The target is Shufflon protein B from Salmonella enterica: MCQSGIWQNVGAGNIQVVSVTAEAWRFPSTTAWCPAGKKVTGGGANCFTPGGSIWLVHSTPAGDNGWVATCDTTQNQYATIIVHALCL

The starting antibody Fv, numbered sequentially along each chain, is: VH: EVQLLESGGGVVQPGGSLRLSCAASGFTFSAQYMNWVRQAPGRGLEWVSAITPNGDKIYYADSVKGRFTISRDNSKNTLYLQMNSLRAEDTAVYYCAKFYGVIKQAGKVRPEDYWGQGTLVTVSS VL: DIVMTQSPLSLPVTPGEPASISCRSSQSLLDSNGKNLLDWYLQKPGQSPQLLIYLASNRASGVPDRFSGSGSGTDFTLKISRVEAEDVGVYYCMQFLDTPFTFGQGTRLEIK

Modelled complex:
């Protein structure tokens, strides 16, 4: 990160990945929360359904300490999301 | 602890309007597909409406299409139901609910099922 | 709309005896992944509904193992192996395959 025109060390050596899986009708969605004292520095999600197409339609920080995401199968079926938060 | 708290119920004449609110806490409201379910006095449950986490898809029971509008404000963790052109058959306790889903974390499986206490709407002349 | 039909609608049971509730849907509740999109709820007197069984056969957290769900497609059953006084209330099945989501009429379980 650059502040005041110089780069600052953000402590990348202790990144912890937190993962949460949710399953639901058509729009699986959940939040991966960082442990107490850590902040979210990145995230992502995987969307799964065995029987068809699925899209990641929402993926964003949840405040400063989590990652939230949503999939959409576009069909009336059960589906899964895995959300990952990269915590420092 | 998860809480869903409905408000805005009351007595109204046929043709009138009411707006219900549901205040959510204890979970990531903005990530959740949310529902309204109603139960007429002495009767069974009837699903009314649903809205996706970001509000881009909305579903209604046929009995309320064109009269009821579901909405949400994720910055306030609040779900709404605007009820217009109310009829006697709309008399019910209205529940805010987050249905069915499972969370899997650290080898544990936890079903999510959250319901409010309900708010009574009475439509009478 | 998918119509959900429960039987019986009234179920008086002697404590300690088994109980069985049937739920039938007007069309298959199997999704393209082979999942039965059917839940069971209990509404105890004066309370909001609470989840008992999800995806036809899985007990929700904290639900005693005397409750079991079975069935597939259009025919589903909730069984209570030994009814206790705390099991009194109205039992609903709900399909969530397609909107509008729909409930059965409810089965009122009472101790006789």
């Amino acid at each position: 990160m650059c502040q005041s025109g110089i780069w600052q060390n953000v402590g990348a050596g202790n990144i912890q990945v937190v993962s949460v899986t949710a399953e639901a009708w058509r729009f699986p969605s959940t939040t991966a929360w960082c442990p107490a004292g850590k902040k979210v520095t990145g995230g992502g999600a995987n969307c799964f359904t065995p029987g068809g197409s699925i899209w990641l339609v929402h993926s964003t920080p949840a405040g400063d300490n989590g990652w939230v995401a949503t999939c959409d199968t576009t069909q009336n079926q059960y589906a899964t999301i895995i959300v990952h938060a990269l915590c420092l | 602890e998860v809480q869903l708290l409905e408000s805005g119920g009351g007595v109204v004449q046929p043709g009138g309007s009411l707006r219900l609110s549901c205040a959510a806490s204890g979970f990531t409201f903005s990530a959740q597909y949310m529902n309204w379910v109603r139960q007429a006095p002495g009767r069974g449950l009837e699903w009314v409406s649903a809205i996706t986490p970001n509000g881009d898809k909305i579903y209604y029971a046929d009995s309320v299409k064109g009269r009821f509008t579901i909405s949400r404000d994720n910055s306030k963790n609040t779900l709404y139901l605007q009820m217009n052109s109310l009829r006697a058959e709309d008399t019910a306790v209205y529940y805010c609910a987050k249905f069915y889903g499972v969370i899997k974390q650290a080898g544990k499986v936890r079903p999510e099922d959250y319901w409010g206490q309900g708010t009574l709407v009475t439509v009478s002349s | 709309d998918i119509v959900m039909t429960q039987s019986p609608l009234s179920l008086p049971v002697t404590p300690g005896e088994p109980a069985s509730i049937s739920c039938r849907s007007s069309q298959s509740l199997l999704d393209s992944n082979g999942k039965n999109l059917l839940d069971w709820y209990l509404q105890k007197p004066g309370q909001s509904p609470q989840l008992l069984i999800y995806l036809a056969s899985n007990r929700a957290s904290g639900v005693p193992d005397r409750f079991s769900g079975s069935g597939s497609g259009t025919d589903f059953t909730l069984k209570i192996s030994r009814v206790e006084a705390e099991d009194v209330g109205v039992y609903y099945c709900m399909q969530f395959l397609d909107t509008p989501f729909t409930f059965g009429q409810g089965t009122r379980l009472e101790i006789k």

All structures here are predictions, and every binding outcome is computed from them rather than measured.

## Mutant 1: heavy 105, light 96

With Q to T at heavy position 105 and F to I at light position 96, predicted affinity decreases sharply. Heavy Q105 originally rests against target V20, while light F96 lies against target W25 and hydrogen-bonds to it through the backbone. The mutant cannot be placed reliably on the target, so its contacts are unknown and neither edit can be singled out. The starting design remains the running best.

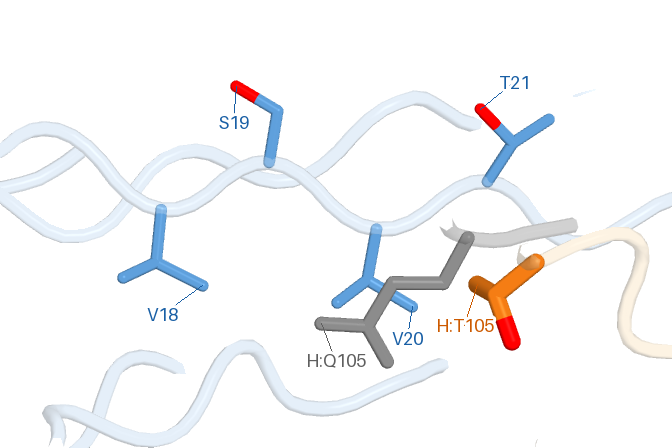
Q to T at heavy position 105 beside target V18 to T21, with the old side chain gray, the new one orange and target residues blue. Here and below, any dashes link polar atoms that lie close in one sampled model; a bond that most other predictions lack is treated as absent in the text.

## Mutant 2: heavy 33 and 57

The modelled interface improves with Y to M at heavy position 33 and K to R at heavy position 57. Methionine takes over the tyrosine's contacts with target W25 and F27. Arginine, like lysine, leans on target F27 and forms a salt bridge with D72, close to the like charge of R26. Light L97 also gains a backbone hydrogen bond to target N76. Flexible methionine may fit the aromatic rings better, but the edits are not tested separately. Both are carried forward.

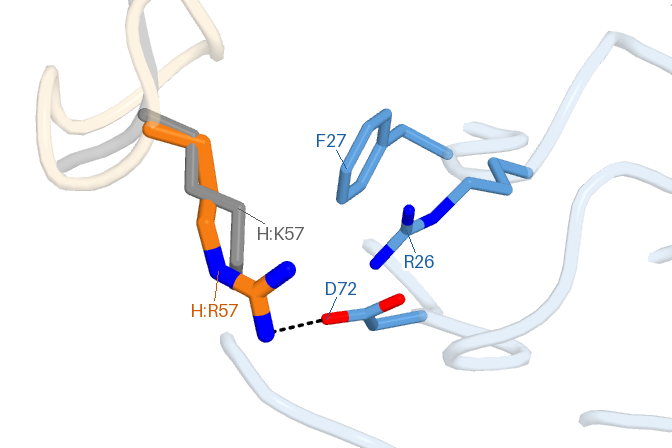
K to R at heavy position 57, with target R26, F27 and D72.

## Mutant 3: heavy 53 and 59

Changing P to A at heavy position 53 and Y to I at heavy position 59 is predicted to stabilize the complex. Proline only grazes target T70, and alanine grazes S29 and T70. Isoleucine gives up the tyrosine's contact with target F27 and just brushes W25.

Elsewhere, heavy T28 gains a hydrogen bond to target W33 and light D98 settles against target N76, while heavy K104 loses its packing with target E23 and the new light L97 bond disappears. These trades do not clearly explain the gain. Both edits join the running best.

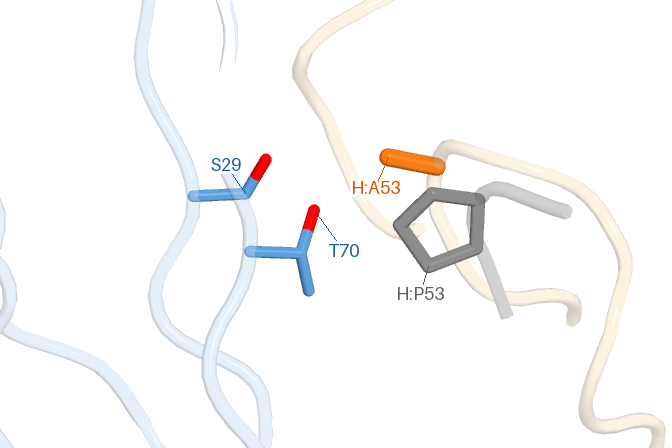
P to A at heavy position 53, with target S29 and T70.

## Mutant 4: light 31

Predicted binding is reduced by D to S at light position 31. Aspartate lies against target Q77 and hydrogen-bonds to the backbone of Y78, whereas the shorter serine holds no lasting contact. Light N33 also loses its bond to the target G51 backbone, and light L97 its packing with target N76. This suggests that the aspartate helps position the surrounding loops, and it stays.

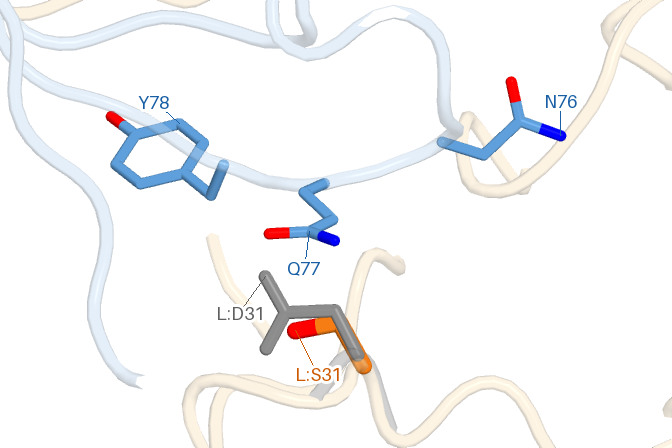
D to S at light position 31, with target N76, Q77 and Y78.

## Mutant 5: heavy 105

For Q to M at heavy position 105, predicted affinity decreases. Both side chains rest on target V20, so the contacts offer no explanation. A polar amide may suit this spot better despite the hydrophobic neighbor, and glutamine is kept.

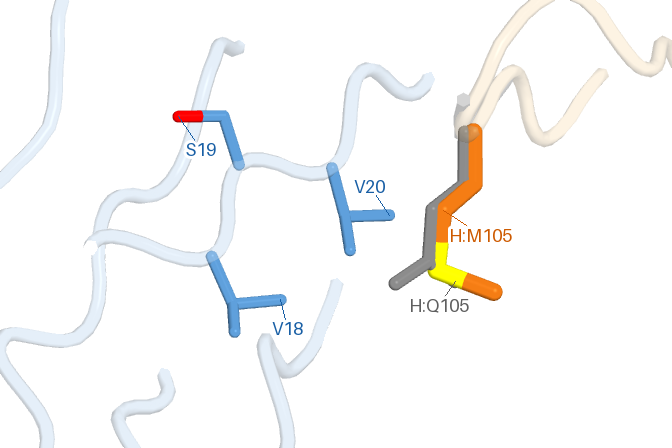
Q to M at heavy position 105, with target V18, S19 and V20.

## Mutant 6: light 97 and 101

L to Y at light position 97 and F to M at light position 101 leave predicted binding essentially unchanged. Tyrosine keeps the leucine's backbone hydrogen bond to target W25 and its contact with N76, and methionine replaces phenylalanine against W25. A backbone bond can survive a side-chain swap, and methionine offers another nonpolar surface, which may explain the tolerance. Neither edit is carried forward.

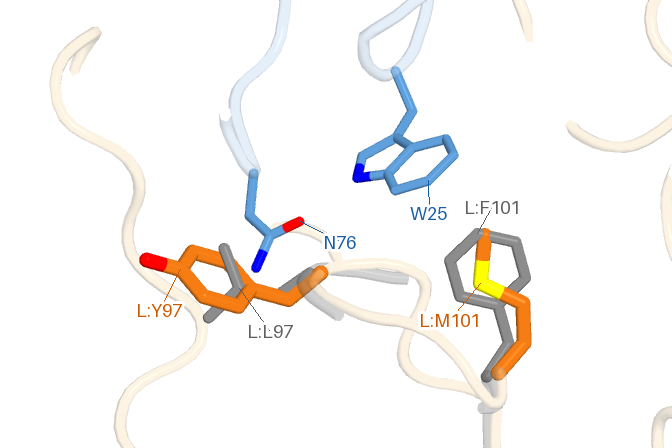
L to Y at light position 97 and F to M at light position 101, with target W25 and N76.

## Mutant 7: heavy 103

The edit I to S at heavy position 103 is predicted to destabilize the complex. Isoleucine covers target A22, while serine only skims V20, T21 and A22. A small polar group probably leaves the alanine's methyl poorly buried. Isoleucine stays.

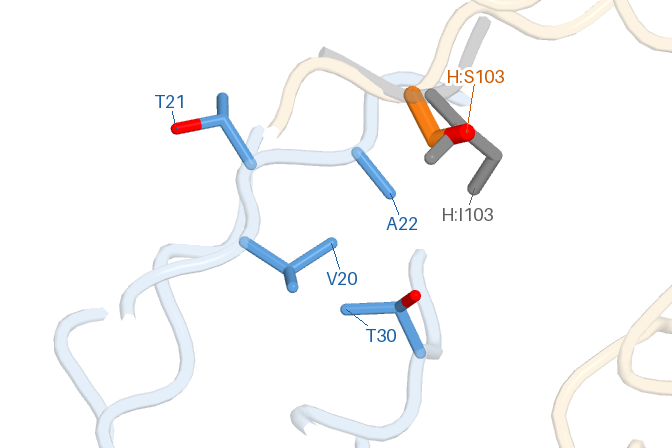
I to S at heavy position 103, with target V20, T21, A22 and T30.

## Mutant 8: heavy 31 and 104

With A to P at heavy position 31 and K to R at heavy position 104, the modelled interface deteriorates. Proline meets target V68 but loses the alanine's backbone hydrogen bond to S29 and its contact with T30. Arginine preserves the lysine's backbone bond to target T21 and salt bridge with E23, and adds packing against E23.

Heavy T28 also loses its bond to target W33, and heavy R57 comes off target F27. The rigid proline is the likelier cause, though it is not isolated. Both edits are dropped.

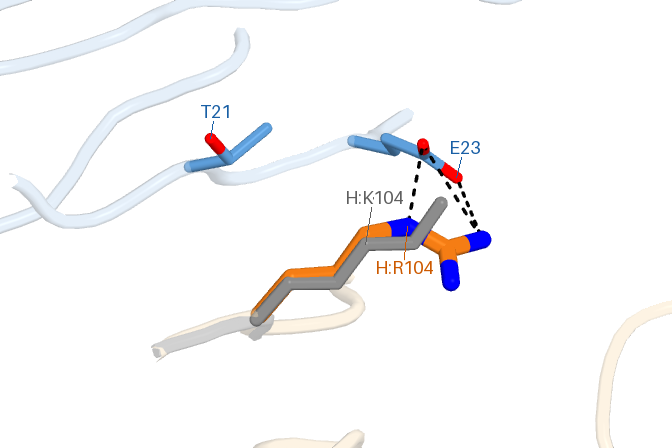
K to R at heavy position 104, with target T21 and E23.

## Mutant 9: heavy 103, light 33

Predicted affinity decreases when I to Q at heavy position 103 accompanies N to Y at light position 33. Glutamine exchanges the nonpolar contact with target A22 for a hydrogen bond to T30. Light N33 touches target P50 and hydrogen-bonds to T49 and the backbones of G51 and Y78. Tyrosine loses those bonds, instead bonding to the P50 backbone and lying against P50 and Q77. Either trade could be costly, and the running best stands.

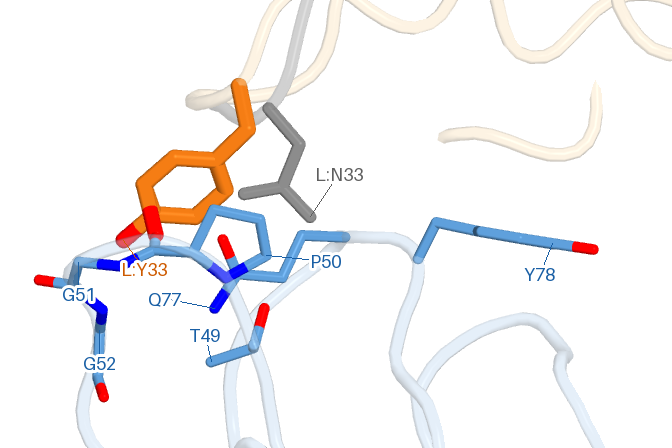
N to Y at light position 33, with target T49 to G52, Q77 and Y78.

## Mutant 10: heavy 54, light 37

Pairing N to V at heavy position 54 with L to A at light position 37 reduces predicted binding. Valine meets target H58 just as asparagine does. Alanine, however, loses the leucine's contact with target Y78, while light K35 also leaves Y78 and light L97 slips off target N76. Thinner cover around the Y78 ring is a plausible cause, though the valine may contribute. Neither edit is kept.

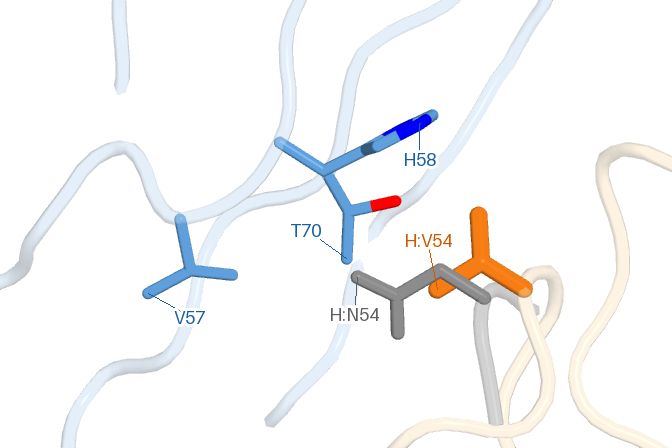
N to V at heavy position 54, with target V57, H58 and T70.

## Mutant 11: heavy 31 and 100

A to N at heavy position 31, together with Y to H at heavy position 100, greatly improves the modelled interface. Asparagine retains the backbone bond to target S29, adds a side-chain bond to it, and lies against S29 and V68 instead of T30. Histidine both touches and hydrogen-bonds to target Y78, where the running best's tyrosine only makes packing contact.

Heavy Q32 gains a bond to the target S29 backbone and heavy K104 settles back against target E23, although heavy T28 loses its bond to target W33. Better polar pairing and closer fit may both help, and the credit cannot be divided. This becomes the running best.

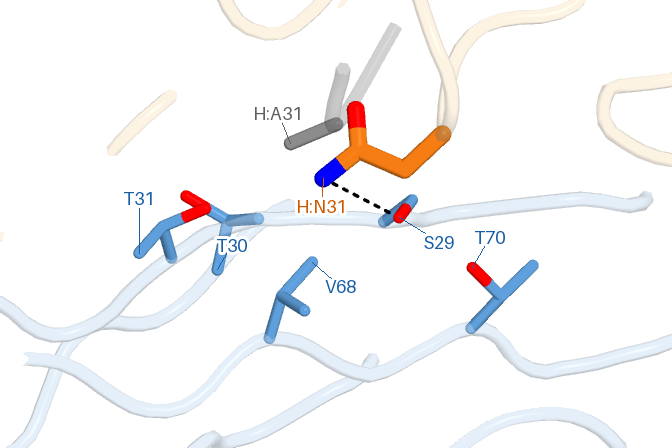
A to N at heavy position 31, with target S29, T30, T31, V68 and T70.

## Mutant 12: heavy 101

Predicted affinity increases with G to V at heavy position 101. Glycine hardly reaches target E23 and A24, whereas valine sits against A24, and heavy N31 gains a hydrogen bond to target T31. The branched nonpolar side chain probably fills an empty space and may also steady the loop. The edit is carried forward.

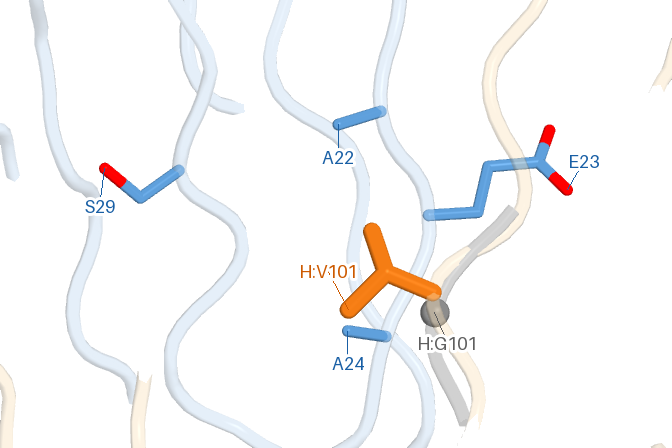
G to V at heavy position 101, with target A22, E23, A24 and S29.

## Mutant 13: heavy 103, light 37

Combining I to L at heavy position 103 with L to F at light position 37 is predicted to destabilize the complex severely. Heavy L103 still covers target A22. Light F37 keeps the leucine's contacts with target Q77 and Y78 and also reaches W25. The contacts do not account for the loss, though the ring may crowd the site or leucine may fit A22 less well. Both edits are discarded.

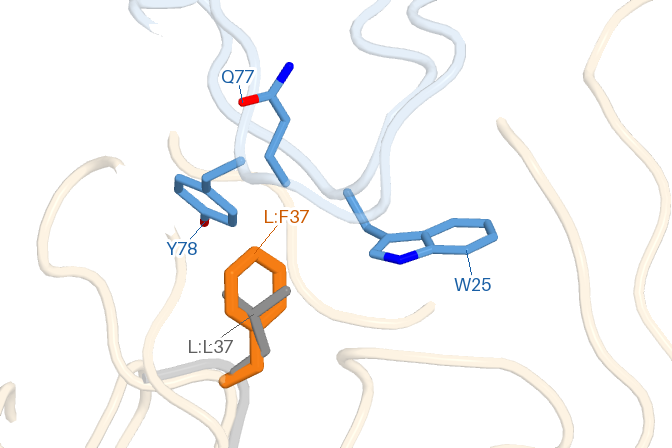
L to F at light position 37, with target W25, Q77 and Y78.

## Mutant 14: heavy 54 and 57

Predicted binding holds about level after N to Q at heavy position 54 and R to Q at heavy position 57. Neither side chain at heavy 54 has a persistent contact here. Heavy Q57 gives up the salt bridge with target D72 and the packing with F27, but also removes the like charge beside R26, and heavy N31 gains contact with target S29. These effects may cancel. The running best is retained.

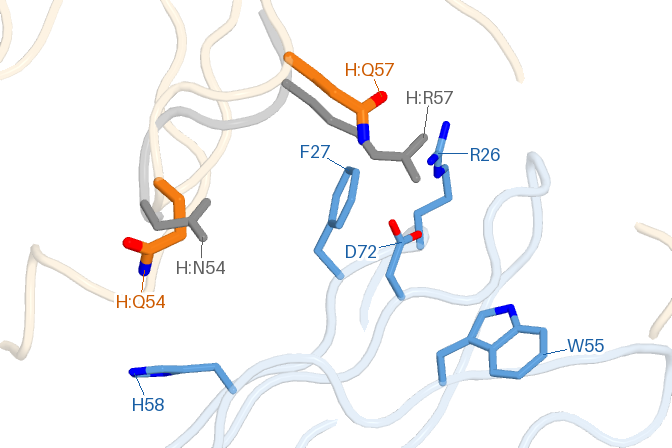
R to Q at heavy position 57 and N to Q at heavy position 54, with target R26, F27, W55, H58 and D72.

## Mutant 15: heavy 31

With N to I at heavy position 31, predicted affinity is much the same. Isoleucine loses the hydrogen bonds to target S29 and T31 but lies against S29, T30 and V68. Nonpolar packing apparently compensates, so those bonds seem replaceable. Asparagine remains.

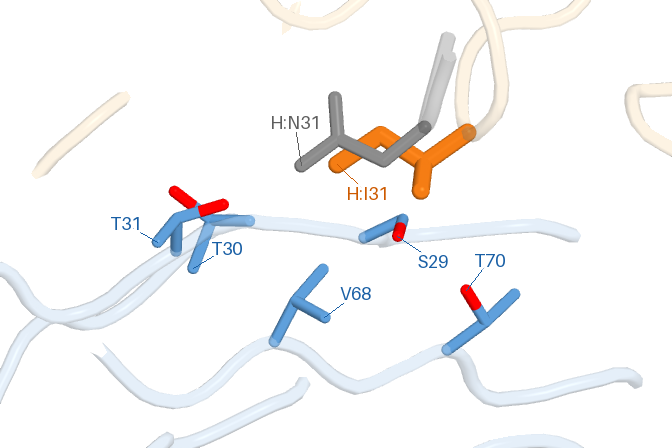
N to I at heavy position 31, with target S29, T30, T31, V68 and T70.

## The overall best

Mutant 12 is the overall best, with a confidently modelled interface and predicted binding far above the start. Its new residues are heavy N31, M33, A53, R57, I59, H100 and V101, and its light chain is unchanged.

Its sequence is: VH: EVQLLESGGGVVQPGGSLRLSCAASGFTFSNQMMNWVRQAPGRGLEWVSAITANGDRIIYADSVKGRFTISRDNSKNTLYLQMNSLRAEDTAVYYCAKFHVVIKQAGKVRPEDYWGQGTLVTVSS VL: DIVMTQSPLSLPVTPGEPASISCRSSQSLLDSNGKNLLDWYLQKPGQSPQLLIYLASNRASGVPDRFSGSGSGTDFTLKISRVEAEDVGVYYCMQFLDTPFTFGQGTRLEIK

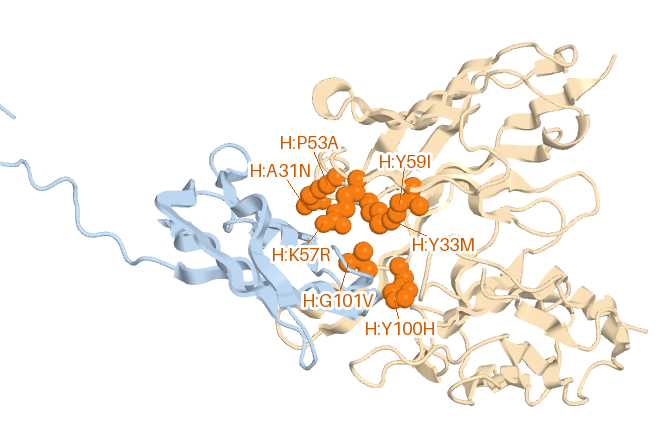
The final complex, with the target pale blue, the binder pale orange and side chains that differ from the start as orange spheres.

## What the target wants

Along the target strand from V20 to A24, the predictions favor backbone pairing through heavy V102 and K104, a positive charge facing target E23, and branched nonpolar side chains at heavy 101 and 103, with valine and isoleucine doing best. Heavy 105 prefers glutamine to methionine.

Target W25 and F27 are covered by mostly nonpolar groups, including heavy M33 and light F96 and F101. Around target Y78 and the nearby loops, the predictions favor light D31 and N33 as hydrogen-bond partners, heavy H100 against the ring, and the moderate bulk of light L37. Heavy 31 accepts asparagine or isoleucine, and the salt bridge from heavy 57 appears dispensable.

The predictions argue against serine at light 31 or heavy 103. On the weaker evidence of paired edits, they also discourage proline at heavy 31, tyrosine at light 33, alanine or phenylalanine at light 37, and combining heavy T105 with light I96.